Minibinder variants against rice BURP domain-containing protein 17

Target, the BURP domain of this protein from Oryza sativa subsp. japonica: FFLEKNLQQGKKINNALHFANLLATTNSKFLPRGKADSIPFSSKELPEILDRFGVRPGSDDAAEMSATLQDCELPANKGEKKACATSLESIVDFVTSSFGASDVDAASTVVLSKAVESSSLAQDYTVSGVRRMAGTGQLIACHPESYPYAVFMCHLTEATTRAYKASLVGKDGTAVEAVAVCHTDTSDWNPEHAAFHVLGVKPGTVPVCHFMQPDAVVWTRR

Starting binder, 65 residues: VDRDKAVREALKLAEVEGLSHTPEKVERLKEIFDEMHKIFKDHGLLRSFASVAPKFLLQALRRMQ

In silico complex, binder last:
């Protein structure tokens, strides 16, 4: 977490960030919609799903699949929309159903270059450039989930979010073009939320920002 | 969106991750691009497709390792 006021050229982001570690994330591919829709996607049917993918019950992989299914089954927060997309078609359906027939932009965090020796360590980053993404109000964030094929949890945020593209340079010279999401009204957040402890701020006082992991996609409406 | 440009961008990102590729993998990425292009076109999202295509192609290349 970081403060929106620090998204300025020359500012240092004090949160030890692990962009290099996020490059080695999922090896999952999208299934065609027809095939994905034929596979159960429910905690109740986990034994059938495990058998279909040859995953041993009680394995670490089975536990990760169970956690993904449970997270997908949790209801959305009031005023937000949420869906787990089991195909690329389902992602784009979620985007179009949420935004209607509007111009839509998309962005994701990209690591442009890595230092040879320190690619796996957390480090501080300096902001070398910032551009606000077009649009105001709600955005859609799609996060990859651990699963045998590509699954994304997509959610339409509550209103009053801003998205930025930030050029970041790490202490070791790692270059990142990162997507940042800033929540501008935190007044309804749990006061015990880790962001308030980390930043030393109270709910509803200042915007709270975070960077998107490299495989996540942010969608904005113009 | 230019298919050859999107594939080149994905391969540049792959080099950052230390991923290998072959002519066969590159041809497969072109096929995957065409599949994704149809999905985005059919949904009226071609504008946003240019922004995400290299990233989704990179994800596909990771699966080929």
């Amino acid at each position: 977490f970081f403060l929106e006021k620090n998204l300025q050229q020359g500012k240092k982001i004090n949160n030890a960030l692990h962009f290099a570690n996020l490059l080695a994330t999922t090896n999952s591919k999208f299934l065609p919609r027809g095939k994905a829709d034929s596979i159960p996607f429910s905690s109740k049917e986990l034994p059938e799903i495990l058998d279909r993918f040859g995953v041993r019950p009680g394995s670490d992989d089975a536990a990760e699949m169970s956690a993904t299914l449970q997270d997908c089954e949790l209801p959305a927060n009031k005023g937000e929309k949420k869906a787990c997309a089991t195909s690329l078609e389902s992602i784009v359906d979620f985007v179009t159903s949420s935004f209607g027939a509007s111009d839509v932009d998309a962005a994701s965090t990209v690591v442009l270059s890595k230092a040879v020796e320190s690619s796996s360590l957390a480090q501080d980053y300096t902001v070398s450039g910032v551009r606000r993404m077009a649009g105001t109000g709600q955005l859609i964030a799609c996060h990859p989930e651990s699963y045998p094929y590509a699954v994304f949890m997509c959610h339409l945020t509550e209103a009053t979010t801003r998205a930025y593209k930030a050029s970041l340079v790490g202490k070791d010279g790692t270059a990142v073009e990162a997507v940042a999401v800033c929540h501008t009204d935190t007044s309804d957040w749990n006061p015990e939320h880790a962001a308030f402890h980390v930043l030393g701020v109270k709910p509803g006082t200042v915007p709270v920002c975070h960077f998107m992991q490299p495989d996540a996609v942010v969608w904005t409406r113009r | 969106v230019d298919r050859d440009k999107a594939v080149r961008e994905a391969l540049k990102l792959a080099e950052v991750e230390g991923l290998s590729h072959t002519p066969e993998k590159v041809e497969r990425l072109k096929e995957i691009f065409d599949e994704m292009h149809k999905i985005f076109k059919d949904h009226g999202l071609l504008r946003s497709f240019a922004s995400v295509a290299p990233k989704f192609l990179l994800q596909a290349l990771r699966r080929m390792q």

The site spans a target helix carrying Leu88, Val92 and Thr96 and strands carrying Val104, Ala106, Val217 and Trp219. Around these lie the target's acidic Glu89, Asp93, Asp103, Asp105 and Asp215. The binder's second and third helices cover this surface, while its first helix meets the target stretch from Val110 to Lys114.

Nothing here is measured; all structures and outcomes are computed predictions. Each round mutates the parent, meaning the best design so far.

Round 1. With Glu17Leu and Lys55Ile introduced, the binder's predicted affinity falls. Binder Lys55 hydrogen bonds to the backbone of target Thr109 and Pro214 and forms a salt bridge with Asp215. Isoleucine can do neither and only grazes the surface. Binder Leu17 finds target Val111, and the pose shifts. The lost polar bonds are a plausible cost, though this round cannot separate the mutations. Neither is kept.

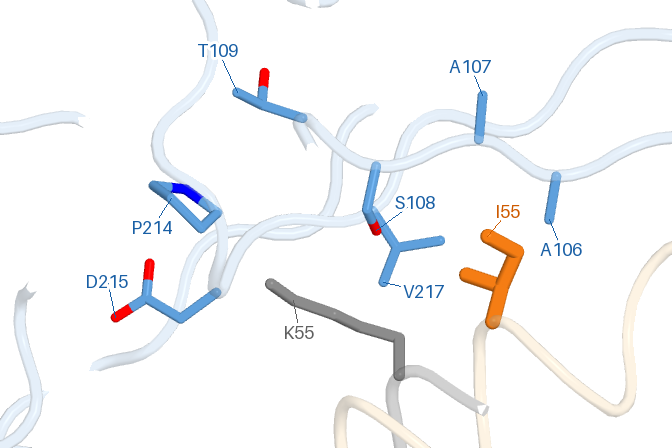
Lys55Ile, with the old side chain gray, the new one orange, and target residues including Thr109, Pro214 and Asp215 blue. The close-ups each come from a single predicted structure, whose polar contacts are dashed; the description keeps to bonds found in a majority of the models.

Round 2. Introducing Ser48Ala is predicted to raise binding. The serine rests against target Asp105 and Trp219; alanine keeps both contacts and adds Val104. A small nonpolar group probably suits this spot better than a hydroxyl, which is costly to bury without a hydrogen bond partner. This variant becomes the parent.

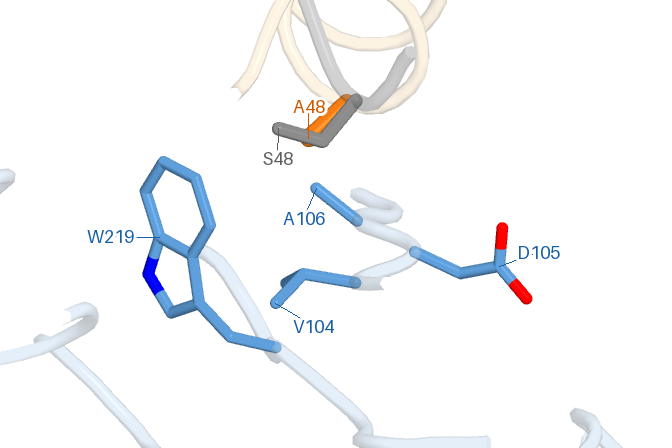
Ser48Ala beside target Val104, Asp105, Ala106 and Trp219.

Round 3. Ile39Lys is expected to render the binder far less potent than the parent. The isoleucine lies across Leu88, Glu89 and Val92 of the target helix. Lysine forms a salt bridge with Glu89 but lets go of both hydrophobic residues, and binder His43 loses its hydrogen bond to target Asp93. The new charge pair apparently cannot repay the lost nonpolar packing. Ile39 stays.

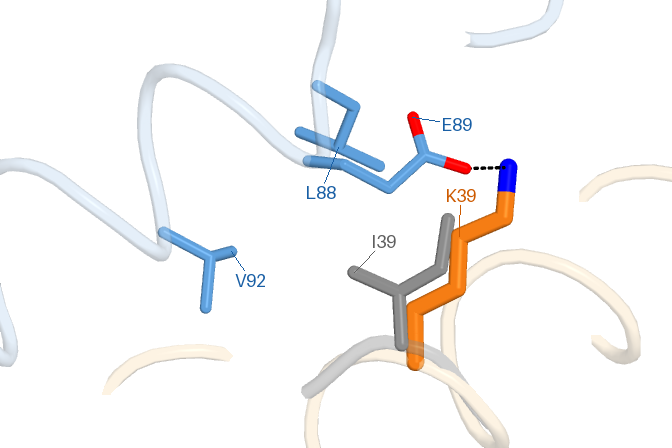
Ile39Lys with target Leu88, Glu89 and Val92.

Round 4. With Arg47Lys and Phe56Glu introduced, modelled affinity drops. Binder Arg47 pairs with target Asp103 and Asp105, whereas lysine holds only the salt bridge to Asp103. Binder Phe56 sits against target Phe30 and Val217, while glutamate just brushes Val217. Either the reduced charge pairing or an acid beside hydrophobic residues could be responsible. The parent is unchanged.

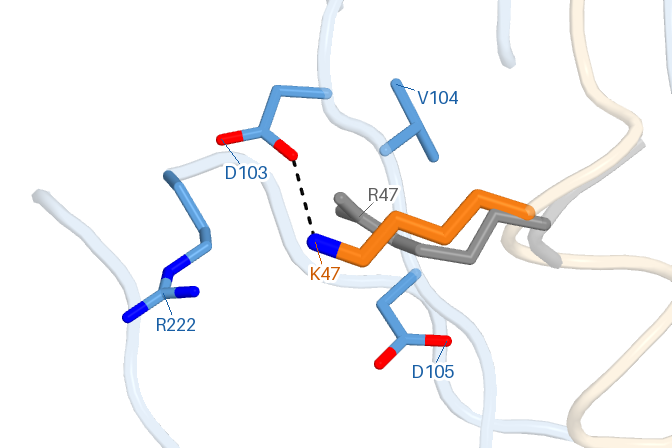
Arg47Lys near target Asp103, Asp105 and Arg222.

Round 5. Introducing His43Arg, Lys55Ala and Gln59Ala lowers computed binding. At binder position 43, arginine turns the hydrogen bond with target Asp93 into a salt bridge, but it leaves Thr96 and approaches the target's positive Arg33. Binder Ala55 gives up the lysine's polar bonds, and position 59 has little contact to lose. Repulsion and the missing bonds may both contribute, and all three mutations are dropped.

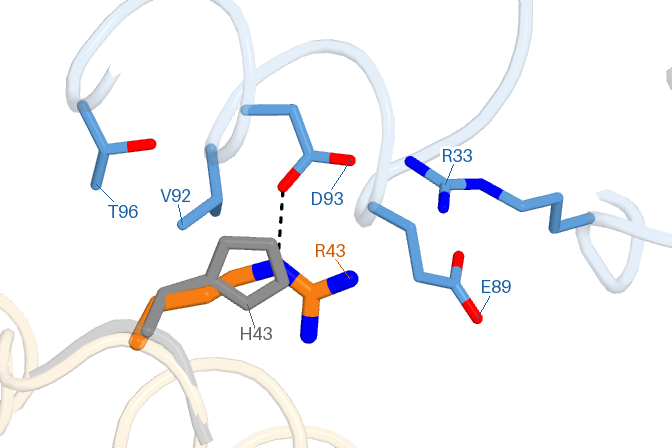
His43Arg among target Arg33, Glu89, Val92, Asp93 and Thr96.

Round 6. Val16Leu with Lys55Met is predicted to leave the binder about as potent as the parent. Binder Val16 touches target Val111 through Lys114, while leucine reaches only Leu112 and Ser113. Binder Met55 makes glancing contacts in place of the lysine's bonds. The contacts do not explain why these losses are tolerated, but the result suggests that lysine is not indispensable here. The parent stands.

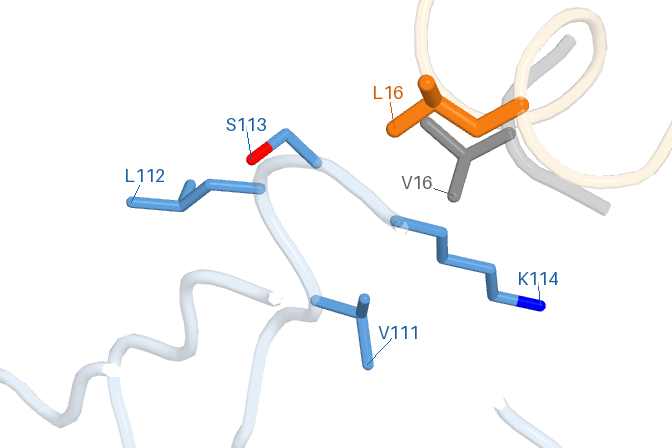
Val16Leu alongside target Val111, Leu112, Ser113 and Lys114.

Round 7. With Met36Gln, Val52Ile and Phe56Leu introduced, predicted affinity rises slightly. Binder Gln36 meets target Leu88, as the methionine does. Binder Ile52 extends the valine's contact with target Ala106 to Ala107, Val217 and Trp219, while binder Leu56 withdraws from target Phe30 and Val217. Fuller packing at position 52 may offset that withdrawal, but no mutation is isolated. All three pass into the new parent.

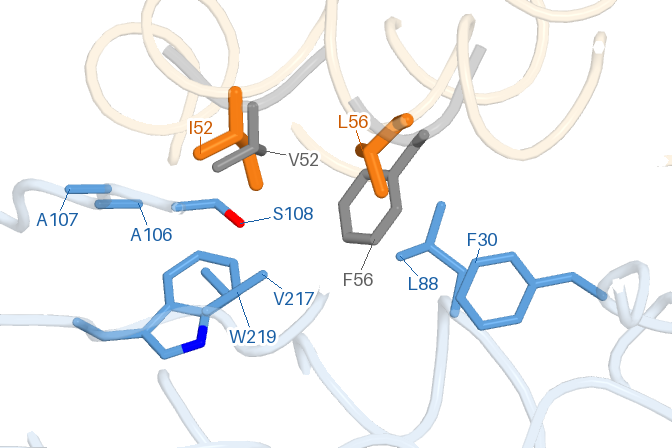
Val52Ile and Phe56Leu with target Phe30, Ala106, Ala107, Val217 and Trp219.

Round 8. Introducing Gln59Arg is expected to leave binding about the same. The glutamine only skims target Phe30 and Phe152. Arginine leans on Phe152, hydrogen bonds to the backbone of target Thr26 and Ser28, and pairs with Asp215. The cost of ordering and desolvating a long, charged side chain may cancel these gains. Gln59 stays.

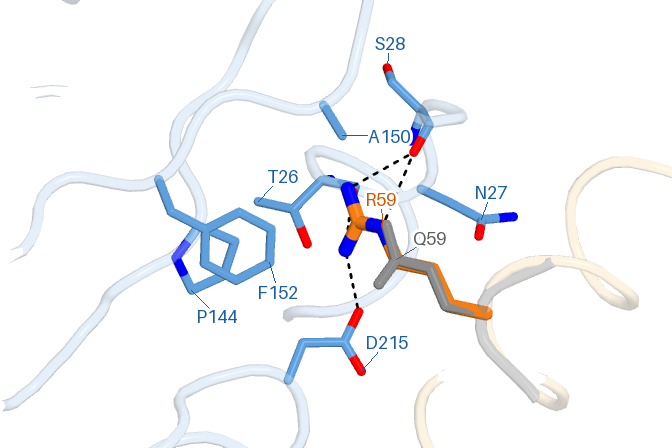
Gln59Arg near target Thr26, Ser28, Phe152 and Asp215.

Round 9. Leu45Met with Gln59Arg yields a binder of much the same modelled potency as the parent. Binder Leu45 nestles among target Val92, Val95, Thr96 and Val104; methionine trades Val92 for Ser102 and Trp219. Binder Arg59 again pairs with target Asp215, while binder Ala48 loses target Asp105 and Trp219. Contacts seem to be redistributed without net gain, and the pair is not kept.

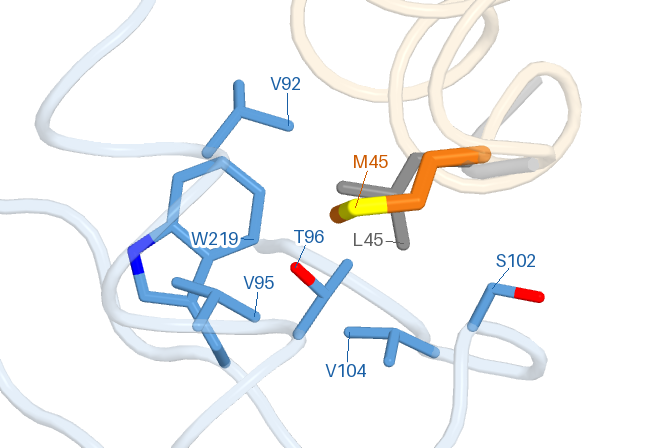
Leu45Met among target Val92, Val95, Thr96, Ser102, Val104 and Trp219.

Round 10. With Arg47Met and Ala48Phe introduced, computed affinity falls steeply. The binder can no longer be placed reliably, so its new contacts cannot be read. In the parent, Arg47 pairs with target Asp103 and Asp105, and Ala48 fits against target Val104 and Trp219. Removing the charge, crowding the alanine's space, or both may disrupt the fit. Both mutations are discarded.

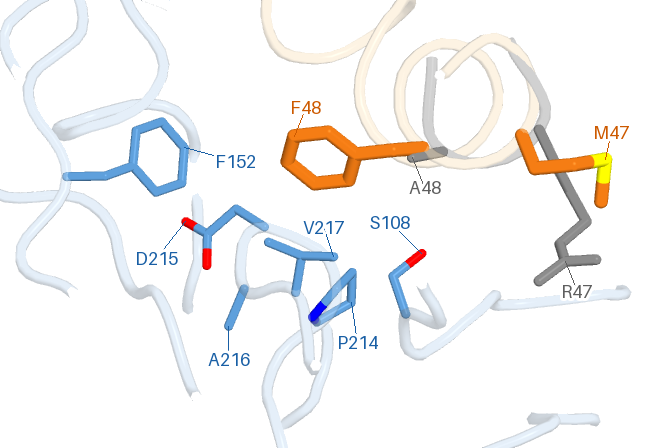
Ala48Phe and Arg47Met, with the parent overlaid on the variant's pose, near target Phe152, Asp215 and Val217.

Round 11. Introducing Val16Arg and Arg47Lys is predicted to lower binding. Binder Arg16 hydrogen bonds to the backbone of target Leu112 and Val116 but gives up the valine's contacts with Val111, Ser113 and Lys114. Binder Leu13 also loses target Val110. Since binder Lys47 keeps both salt bridges this time, poorer seating of the first helix is a plausible but unproven cause. The parent is retained.

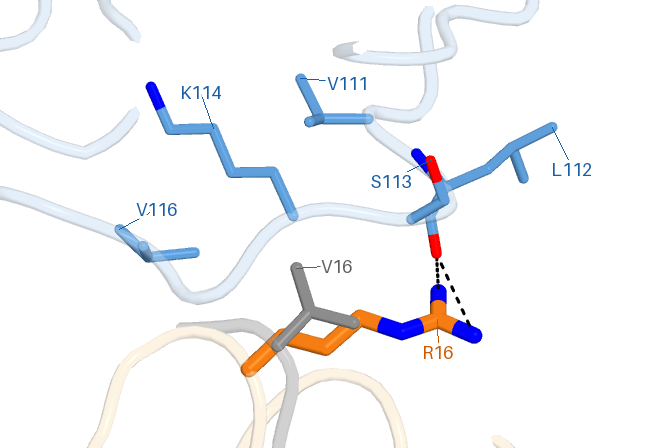
Val16Arg beside target Val111, Leu112, Ser113, Lys114 and Val116.

Round 12. Val16Asp, His43Ser and Arg47Pro are expected to render the binder far less potent. It adopts a different pose, with its Asp16 lacking a steady partner, its Ser43 away from target Asp93, and its Pro47 against target His143, Met153 and His155. Each binder helix loses an interface side chain, and proline may also distort the third, so the damage cannot be apportioned. None is carried forward.

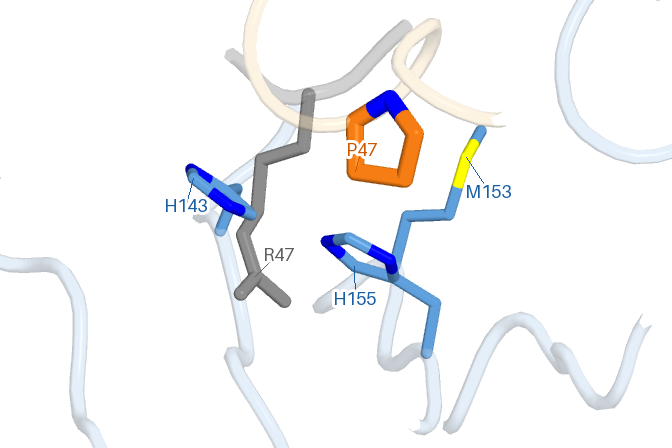
Arg47Pro, with the parent overlaid on the variant's pose, near target His143, Met153 and His155.

Round 13. With Leu45Met introduced alone, predicted affinity holds steady. Methionine keeps the leucine's contacts with target Val92, Thr96 and Val104, releases Val95, and reaches Ser102 and Trp219. This patch between helix and strands appears to accept either hydrophobic side chain. The parent keeps Leu45.

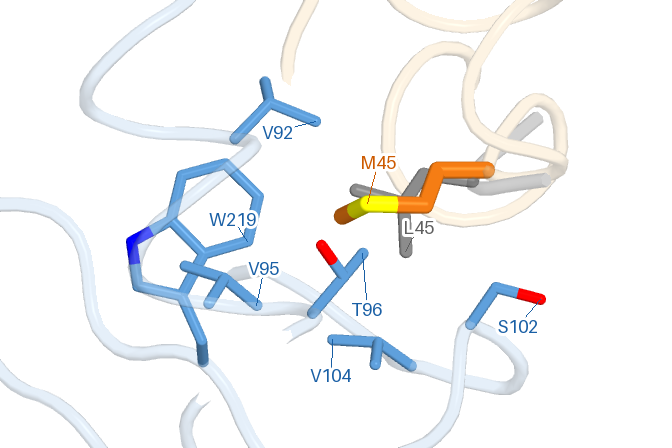
Leu45Met with target Val92, Thr96, Ser102, Val104 and Trp219.

Round 14. Introducing Ile52Tyr leaves modelled binding essentially intact. Tyrosine retains the isoleucine's contacts with target Val217 and Trp219 but not those with Ala106 and Ala107. There seems to be room for a ring here, without any clear reward. Ile52 remains.

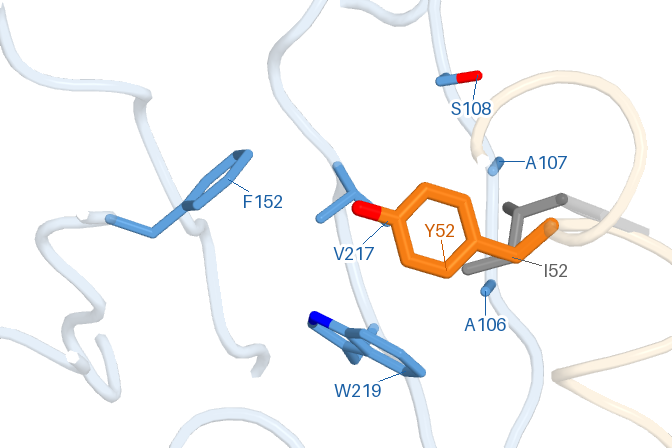
Ile52Tyr near target Ala106, Ala107, Val217 and Trp219.

Round 15. Glu17Leu is predicted to leave the binder about equally potent. The glutamate rests on target Leu23, and leucine only brushes Leu22 and Leu23. Binder Arg62 gains hydrogen bonds to that target loop, while both it and binder Lys55 lose their salt bridges with target Asp215. The mutation is not kept. Its neutrality points to Lys55Ile as the likelier cost in round 1, although the parent differs.

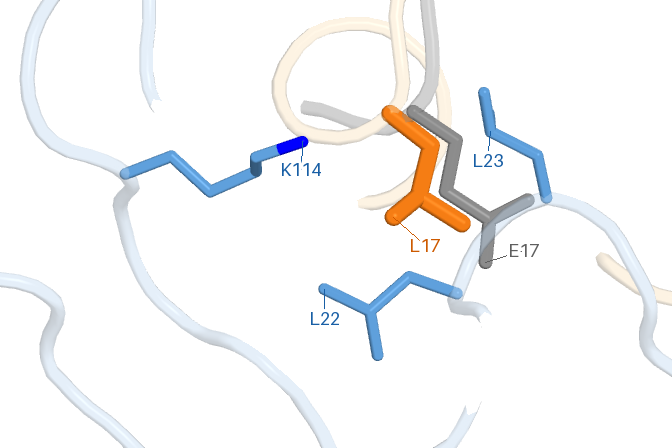
Glu17Leu with target Leu22, Leu23 and Lys114.

Round 16. With Ala48Phe and Arg62His introduced, expected affinity drops sharply, and no trustworthy placement emerges. The mutations replace a small residue facing target Val104 and Trp219 and an arginine paired with target Asp215. Ala48Phe is shared with round 10, which makes crowding at binder position 48 the simplest reading, though it is not tested alone. The parent stands.

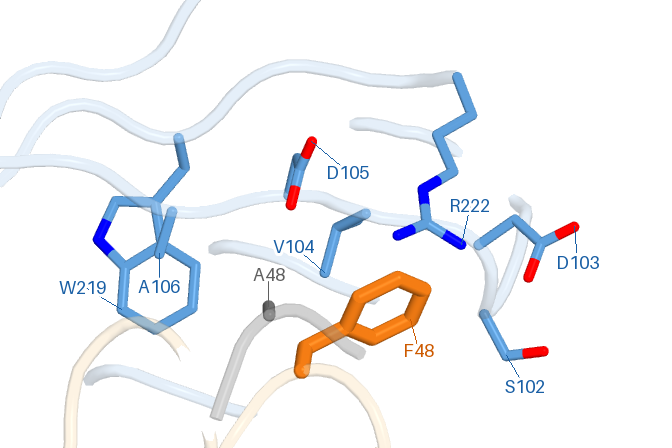
Ala48Phe among target Val104, Asp105, Ala106 and Trp219.

Round 17. Introducing Lys55Tyr lowers predicted binding. Tyrosine lies against target Ser108, Asp215 and Val217 and hydrogen bonds to the Asp215 backbone, but it forfeits the lysine's salt bridge and its bonds to target Thr109 and Pro214. Given the tolerance of methionine in round 6, a long, flexible chain may matter here as well as charge. Lys55 stays.

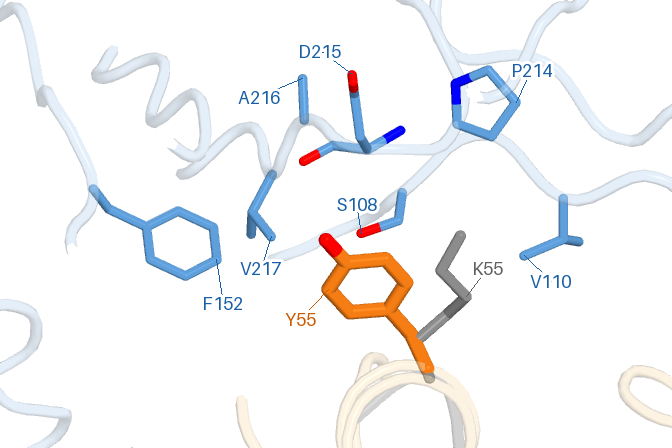
Lys55Tyr near target Ser108, Pro214, Asp215 and Val217.

Round 18. Leu45Met with Arg63Ala is predicted to render the binder more potent than the parent. Binder Met45 repeats its round 13 contacts, binder Ala63 touches target Lys29 as the arginine does, and binder Arg47 gains a hydrogen bond to the backbone of target Val104. Because Leu45Met alone is neutral on this parent, the gain appears to depend on Arg63Ala, at least alongside methionine. Removing a positive charge beside target Lys29 may ease repulsion. Both mutations are kept.

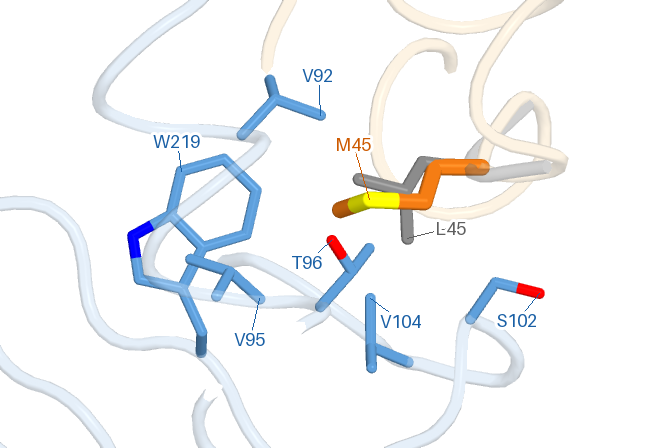
Leu45Met beside target Val92, Val95, Thr96, Ser102, Val104 and Trp219.

The best design overall carries Met36Gln, Leu45Met, Ser48Ala, Val52Ile, Phe56Leu and Arg63Ala. Its predicted binding is far better than that of the starting binder, and its interface is modelled with confidence.

Final binder: VDRDKAVREALKLAEVEGLSHTPEKVERLKEIFDEQHKIFKDHGMLRAFASIAPKLLLQALRAMQ

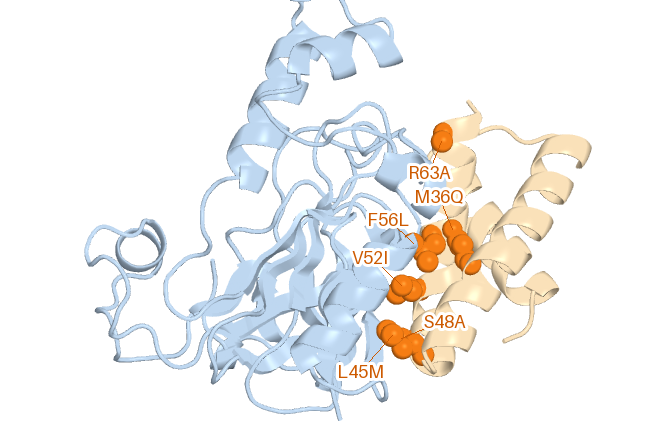
The final complex, with the target pale blue, the binder pale orange, and side chains that differ from the start as orange spheres.

Against this target, the predictions favor a hydrophobic center with carefully sized side chains. Binder Ile39 and Phe40 cover target Leu88 and Val92, and leucine or methionine at position 45 spans the target's helix and Val104. Position 48 fares best as a small, nonpolar alanine against target Trp219, while position 52 accepts isoleucine or tyrosine against target Val217 and Trp219. On the first helix, Leu13 and a modest aliphatic residue at position 16 hold the target stretch from Val110 to Lys114.

Around that center, the favored design keeps His43 facing target Asp93, Arg47 facing target Asp103 and Asp105, and Lys55 and Arg62 facing target Asp215. Evidence for positions 43, 47 and 62 comes only from combined mutations. Position 55 seems to need a long, flexible side chain, and a small neutral residue is favored over arginine at position 63, beside target Lys29.

The predictions argue most directly against lysine at binder position 39 and tyrosine at 55. With less certainty, they also disfavor bulk at 48, charge at 16, an acid at 56, alanine or isoleucine at 55, and replacing Arg47. An added salt bridge is not enough to improve predicted binding: it brings no clear benefit at position 59, and at position 39, where it displaces hydrophobic packing, it comes with a large loss.